Target, a DUF4440 domain-containing protein from Bacteroidota: MTISEKIEQAITNFVKGGDNSDSVMLDNVLHKDFRVTNNGFMGTSGVTIIDKQKYLSNIKAGFFGGLPRIMKIESIDYIGNIAMVRLRLESSENYFVSYNSLVLDADNEWRIINNLAVVDTKK

Starting minibinder, 89 residues: HPLTPFERAKEEALERNRRKFRRAMRMVGQYARGDKESGVTLDSAIEYIQELIKELEEFIEKFGDKIFQAVIDWLEQILEALKAIKAKQ

Structure prediction before any mutation:
Amino acid sequence: MTISEKIEQAITNFVKGGDNSDSVMLDNVLHKDFRVTNNGFMGTSGVTIIDKQKYLSNIKAGFFGGLPRIMKIESIDYIGNIAMVRLRLESSENYFVSYNSLVLDADNEWRIINNLAVVDTKK
Amino acid sequence: HPLTPFERAKEEALERNRRKFRRAMRMVGQYARGDKESGVTLDSAIEYIQELIKELEEFIEKFGDKIFQAVIDWLEQILEALKAIKAKQ
């Protein structure tokens, strides 16, 4: 697989892991220091931050994830062992726009380390 | 293996709290985009989230399971953002 294809696979596993509430798949694709950062959640002002363990706990509890989303990767940009992906997702209830940063981890696997996102409710 | 009455009550409470969480998030969005038909105000969204946090804390006490602690922490961040908006009005 090319570098871009590996990065796209990691993003796909992240999205599919969320959609299926698959905490094992998410644990594997997320860096140990992963953070979700939302700015303007649902159109409000303010930043919220969730670390990997809280994110996985919310997936396991059924509060996050569990709705299928249509994925569109708008760009993949990488240099050396870091990458940035611009992503749009749509579920039945929400629109998601994010920048996902990735690192090439010590085992040579690309892992998502940050999801910087805006989440809006459909009407 | 069938659920005991205690396990069934826990599953029912878990599902009820999931539905309330989705409603809370919808209310925040309705307020933020100015959906006048919803009837949702900043105060009503704040109050709903405060009540939900209280119910999630009661779940933890009743069932001895901290499964909801992470969502409480998340809801507290949302609540602080909404209160900051209110303080500017």
């Amino acid at each position: 697989m090319t570098i871009s294809e590996k990065i796209e696979q990691a993003i796909t596993n992240f999205v599919k892991g969320g959609d299926n509430s698959d905490s094992v798949m998410l644990d594997n694709v997320l860096h140990k220091d992963f953070r979700v950062t939302n700015n303007g959640f649902m159109g409000t002002s303010g930043v919220t931050i969730i670390d990997k363990q809280k994110y996985l706990s919310n997936i396991k509890a059924g509060f996050f994830g569990g709705l299928p989303r249509i994925m569109k990767i708008e760009s993949i940009d990488y240099i050396g062992n870091i990458a940035m992906v611009r992503l749009r997702l749509e579920s039945s209830e929400n629109y998601f726009v994010s920048y996902n940063s990735l690192v090439l981890d010590a085992d040579n696997e690309w892992r998502i380390i940050n999801n910087l996102a805006v989440v809006d409710t459909k009407k | 293996h069938p659920l005991t009455p205690f396990e069934r009550a826990k599953e029912e409470a878990l599902e009820r709290n999931r539905r309330k969480f989705r409603r809370a998030m919808r209310m925040v969005g309705q307020y933020a985009r100015g959906d006048k038909e919803s009837g949702v105000t900043l105060d009503s969204a704040i109050e709903y989230i405060q009540e939900l946090i209280k119910e999630l804390e009661e779940f933890i006490e009743k069932f001895g399971d901290k499964i909801f602690q992470a969502v409480i922490d998340w809801l507290e961040q949302i609540l602080e953002a909404l209160k900051a908006i209110k303080a500017k009005q």

The site on the target comprised a loop from Phe41 to Gly46, the strand that follows it, a helix bearing Lys54, Asn58 and Ala61, and a second loop containing Phe63 and Phe64. The binder faced it with helices 1 and 3 and the loop leading into helix 3. Every structure and binding outcome described here was computed, not measured.

## D73S

Asp73, in binder helix 3, formed a salt bridge with target Lys54. With the mutation D73S, predicted affinity fell sharply from that of the starting design. Serine still touched and hydrogen-bonded to the lysine, which suggests that a neutral hydrogen bond could not replace the charge pair.

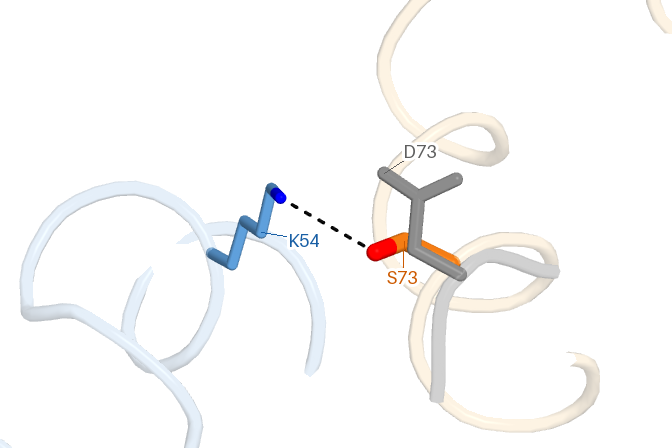
D73S beside target Lys54, with the old side chain in gray, the new one in orange and the target residue in blue. Only one of the repeated predictions is pictured each time, with dashes for its possible hydrogen bonds; the description keeps to bonds found in a majority of the models.

## D73A

D73A replaced the same partner of target Lys54 with alanine. This mutant was strongly disfavored by the calculation. No reliable bound arrangement emerged, so its contacts are unknown, but a methyl group cannot form a salt bridge.

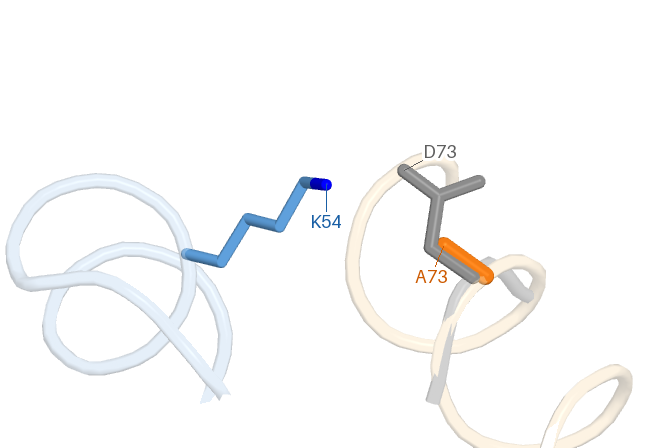
D73A, shown with target Lys54.

## A70T

Binder Ala70, a turn earlier in helix 3, also rested against target Lys54. The A70T mutant was predicted to bind far more weakly than the start and could not be placed on the target with confidence. Threonine's branched side chain may have crowded this spot or suited the helix poorly.

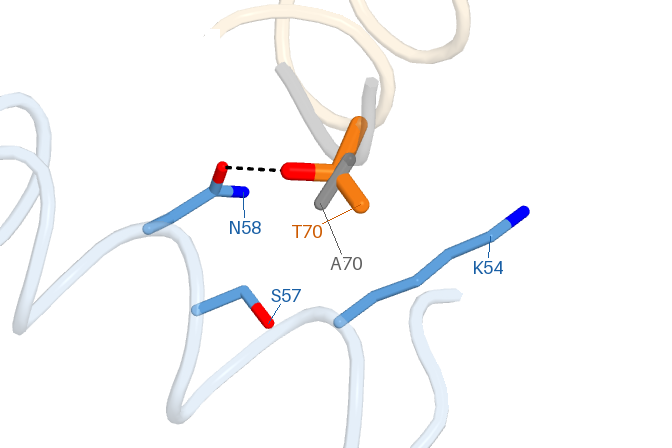
A70T among target Lys54, Ser57 and Asn58.

## V71M

In binder helix 3, Val71 touched target Phe63 and hydrogen-bonded through its backbone to target Asn58. V71M left predicted affinity about the same. Methionine kept both interactions and added packing against target Asn58 and Phe64, but binder Phe21 lost contact with Phe64, and binder Arg26 lost its salt bridge to target Glu93. Gains and losses may have cancelled, and valine was retained.

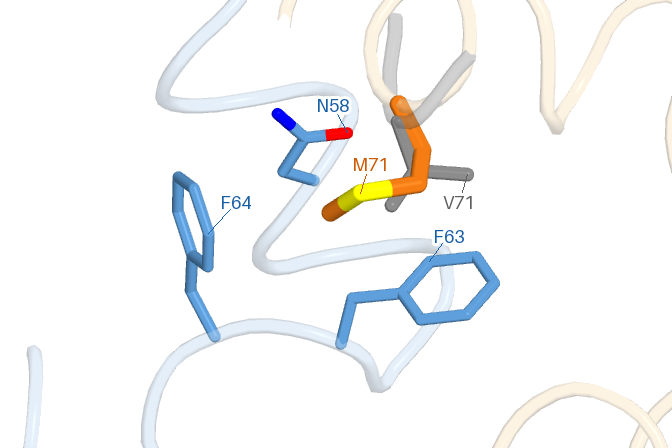
V71M with target Asn58, Phe63 and Phe64.

## D73Q

D73Q put a longer, neutral amide in place of the carboxylate paired with target Lys54. The mutation was expected to reduce affinity greatly, and it yielded no trustworthy complex. Serine, alanine and glutamine differ in size and polarity, so the missing negative charge was the likeliest common cause.

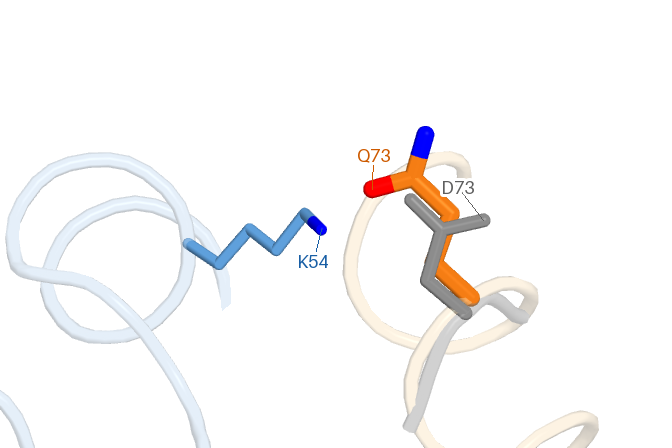
D73Q next to target Lys54.

## V28F

Val28, in binder helix 1, lay against target Met42. With V28F, the modelled interface deteriorated severely. The ring reached target Phe41, Met42 and Thr44, while binder Phe21 and Arg26 parted from target Phe64 and Glu93, respectively. The added bulk may have shifted helix 1. The starting design remained the running best.

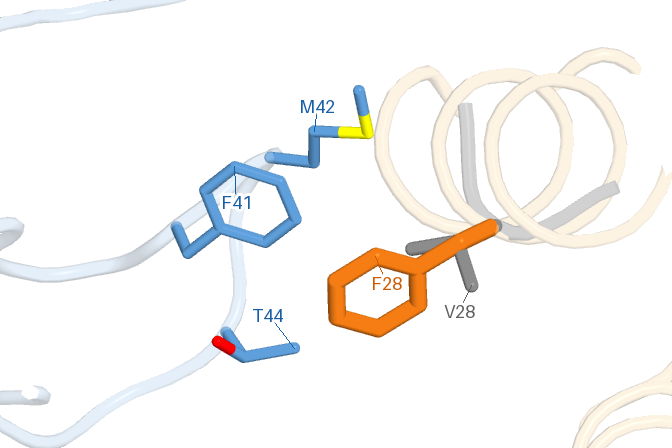
V28F against target Phe41, Met42 and Thr44.

## A81I

Ala81, further along binder helix 3, only grazed target Ser45. Predicted affinity rose with A81I, and this mutant became the running best. Isoleucine packed against target Gly46, probably filling space beside a residue with no side chain. The gain came even though binder Arg26 lost its salt bridge and binder Val28 lost its contact with target Met42.

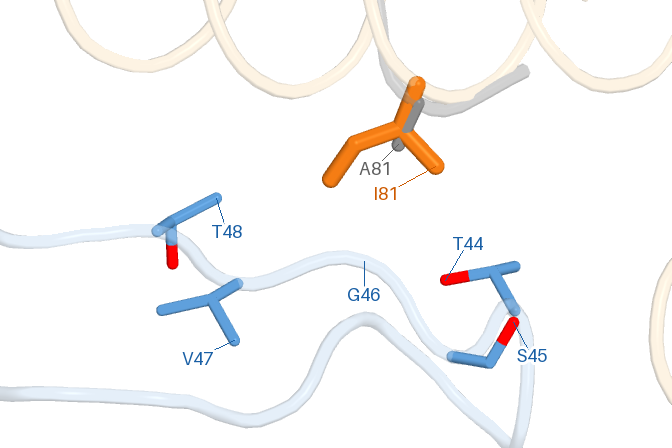
A81I alongside the target stretch from Thr44 to Thr48.

## W74F

In the new running best, Trp74 of binder helix 3 contacted target Ile50 and Phe64. The calculation showed no clear preference for W74F, so tryptophan stayed. Phenylalanine kept both partners and also touched target Phe41 and Thr48, suggesting that either aromatic ring could cover this largely nonpolar patch.

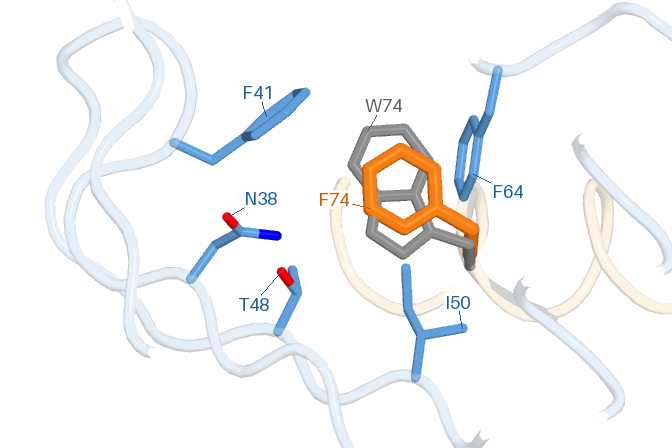
W74F surrounded by target Asn38, Phe41, Thr48, Ile50 and Phe64.

## I85Q

Ile85, near the end of binder helix 3, had no consistent contact with the target. The I85Q mutant was predicted to bind about as tightly as the running best and was not kept. Glutamine merely brushed target Ser45, so the position was probably too peripheral to matter much.

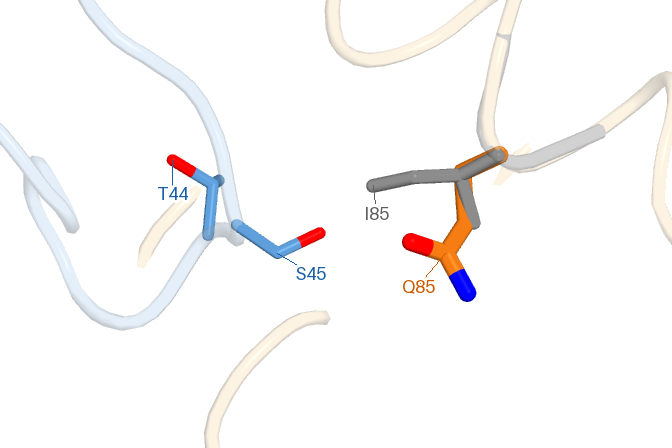
I85Q with target Thr44 and Ser45.

## Q77M

Gln77, in binder helix 3, lay against target Thr48 and hydrogen-bonded to the backbone of target Ile49. Predicted affinity held steady with Q77M, and glutamine was retained. Methionine gave up the hydrogen bond but contacted target Thr48 and Ile50, and binder Leu14 and Arg18 reached target Phe63. The extra packing may have offset the lost bond.

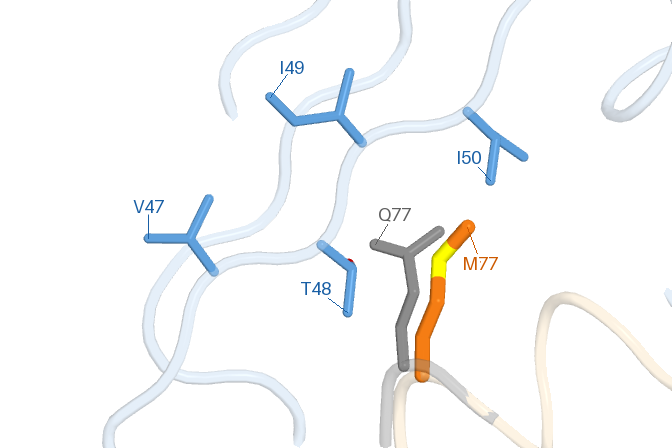
Q77M beside target Val47, Thr48, Ile49 and Ile50.

## I67H

Ile67, in the binder loop before helix 3, touched target Ala61. I67H was neither favored nor disfavored by the calculation and was not carried forward. Histidine made only glancing contact with target Ser57 and Lys60, while binder helix 1 gained contacts with target Phe63. The original packing was apparently dispensable, or was compensated elsewhere.

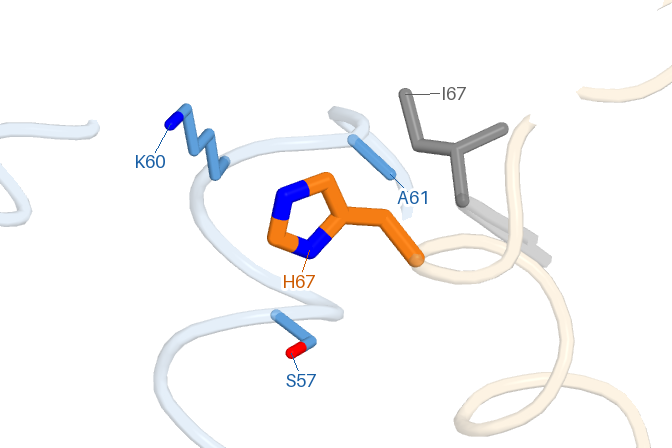
I67H near target Ser57, Lys60 and Ala61.

## I81S

I81S exchanged the binder isoleucine lying against target Gly46 for a small polar residue. Predicted affinity fell steeply relative to the running best. Serine hydrogen-bonded to the backbone of target Ser45 but lost the packing. Together with the alanine comparison, this points to nonpolar bulk as the useful property here.

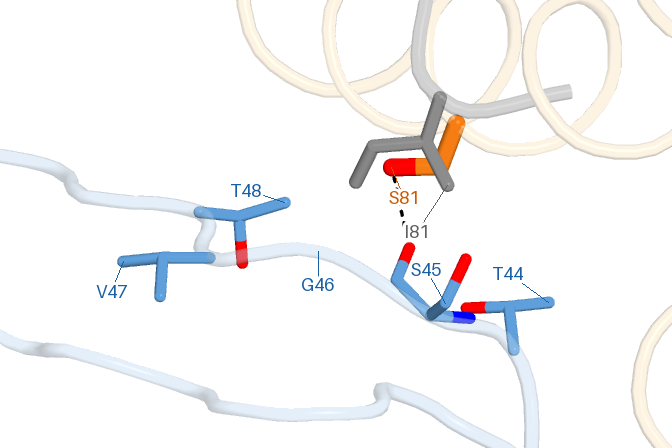
I81S with target residues Thr44 through Thr48.

## V28I

In the running best, binder Val28 just skimmed target Thr44. V28I was expected to have little effect on affinity, and valine stayed. Isoleucine restored contact with target Met42 without evident benefit. The position seemed to tolerate one extra carbon, though it had not tolerated an aromatic ring in the starting design.

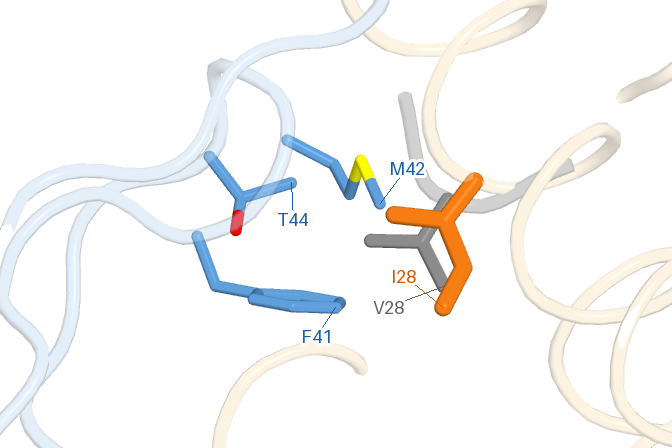
V28I facing target Phe41, Met42 and Thr44.

## R18Y

Arg18, in binder helix 1, hydrogen-bonded to the backbone of target Ala61 and leaned on target Gly62. The calculation strongly disfavored R18Y. Tyrosine also bonded to that backbone and packed against target Ala61 and Phe63, but the Gly62 contact disappeared and binder Phe21 lost target Phe64. A rigid ring may have fitted this loop less well than flexible arginine, although the contacts do not fully explain so large a drop.

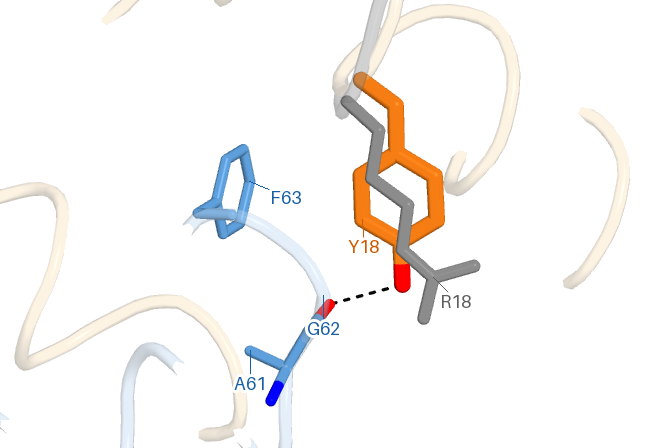
R18Y beside target Ala61, Gly62 and Phe63.

## F21L

Phe21, in binder helix 1, touched both target Phe63 and Phe64. After F21L, the design was predicted to bind much more weakly. Leucine reached only Phe63, so the larger aromatic side chain was probably needed to span the pair.

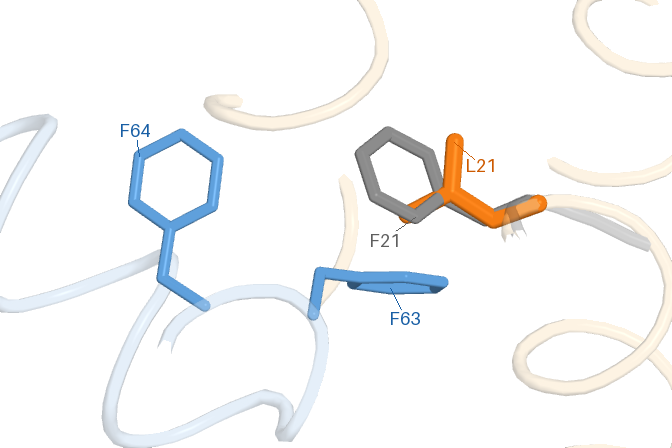
F21L with target Phe63 and Phe64.

## F68D

F68D placed a small acidic residue in the binder loop before helix 3, where Phe68 had rested on target Phe63. The modelled interface improved, and this mutant, which also carried A81I, became the running best. Aspartate still touched Phe63, and binder Leu14, Asn17 and Arg18 now did too. Removing the bulky ring may have let helix 1 close around it. Those same contacts had appeared with I67H without a gain, however, so they cannot be the whole explanation.

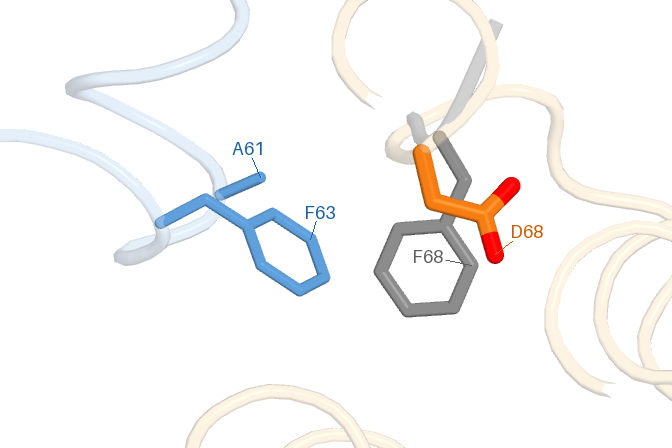
F68D next to target Ala61 and Phe63.

## N17R

Asn17, in binder helix 1, now sat against target Phe63. N17R was expected to reduce affinity and was not kept. Arginine scarcely reached the ring, and binder Leu14 lost contact with it, suggesting that the long charged side chain disturbed the local packing.

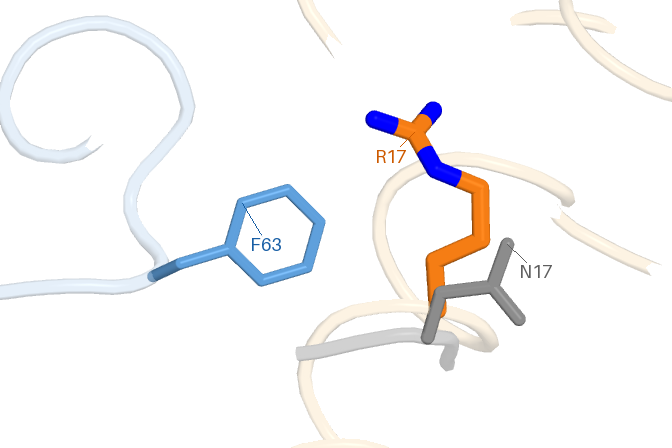
N17R, shown with target Phe63.

## The final design and what the predictions favor

The best design overall combined A81I and F68D and was predicted to bind far more tightly than the start, with a confidently modelled interface.

Final sequence: HPLTPFERAKEEALERNRRKFRRAMRMVGQYARGDKESGVTLDSAIEYIQELIKELEEFIEKFGDKIDQAVIDWLEQILEILKAIKAKQ

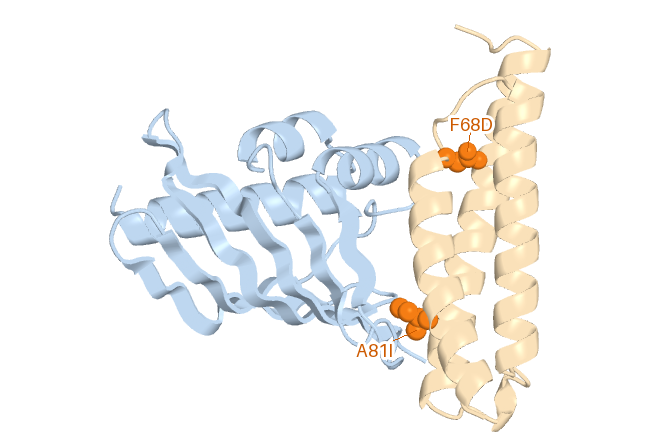
The whole final complex, with the target in pale blue, the binder in pale orange and the side chains that differ from the start as orange spheres.

Along binder helix 3, the predictions favor a negatively charged Asp73 and a small Ala70 at target Lys54, and a bulky nonpolar Ile81 at target Gly46. Between them, either tryptophan or phenylalanine at binder position 74 covers the patch around target Phe41 and Phe64. The target's Phe63 loop is best matched by binder Phe21 across both rings, Arg18 at the backbone, and Asn17 and Asp68 alongside. Binder positions 67, 71, 77 and 85 each tolerated the one alternative tried.

The calculations argue against neutral residues at binder position 73, threonine at 70, small residues at 81, aromatic rings at 18 and 28, leucine at 21 and arginine at 17. Overall, they favor a binder that pairs with the charge of target Lys54 and fits closely against both loops without crowding either.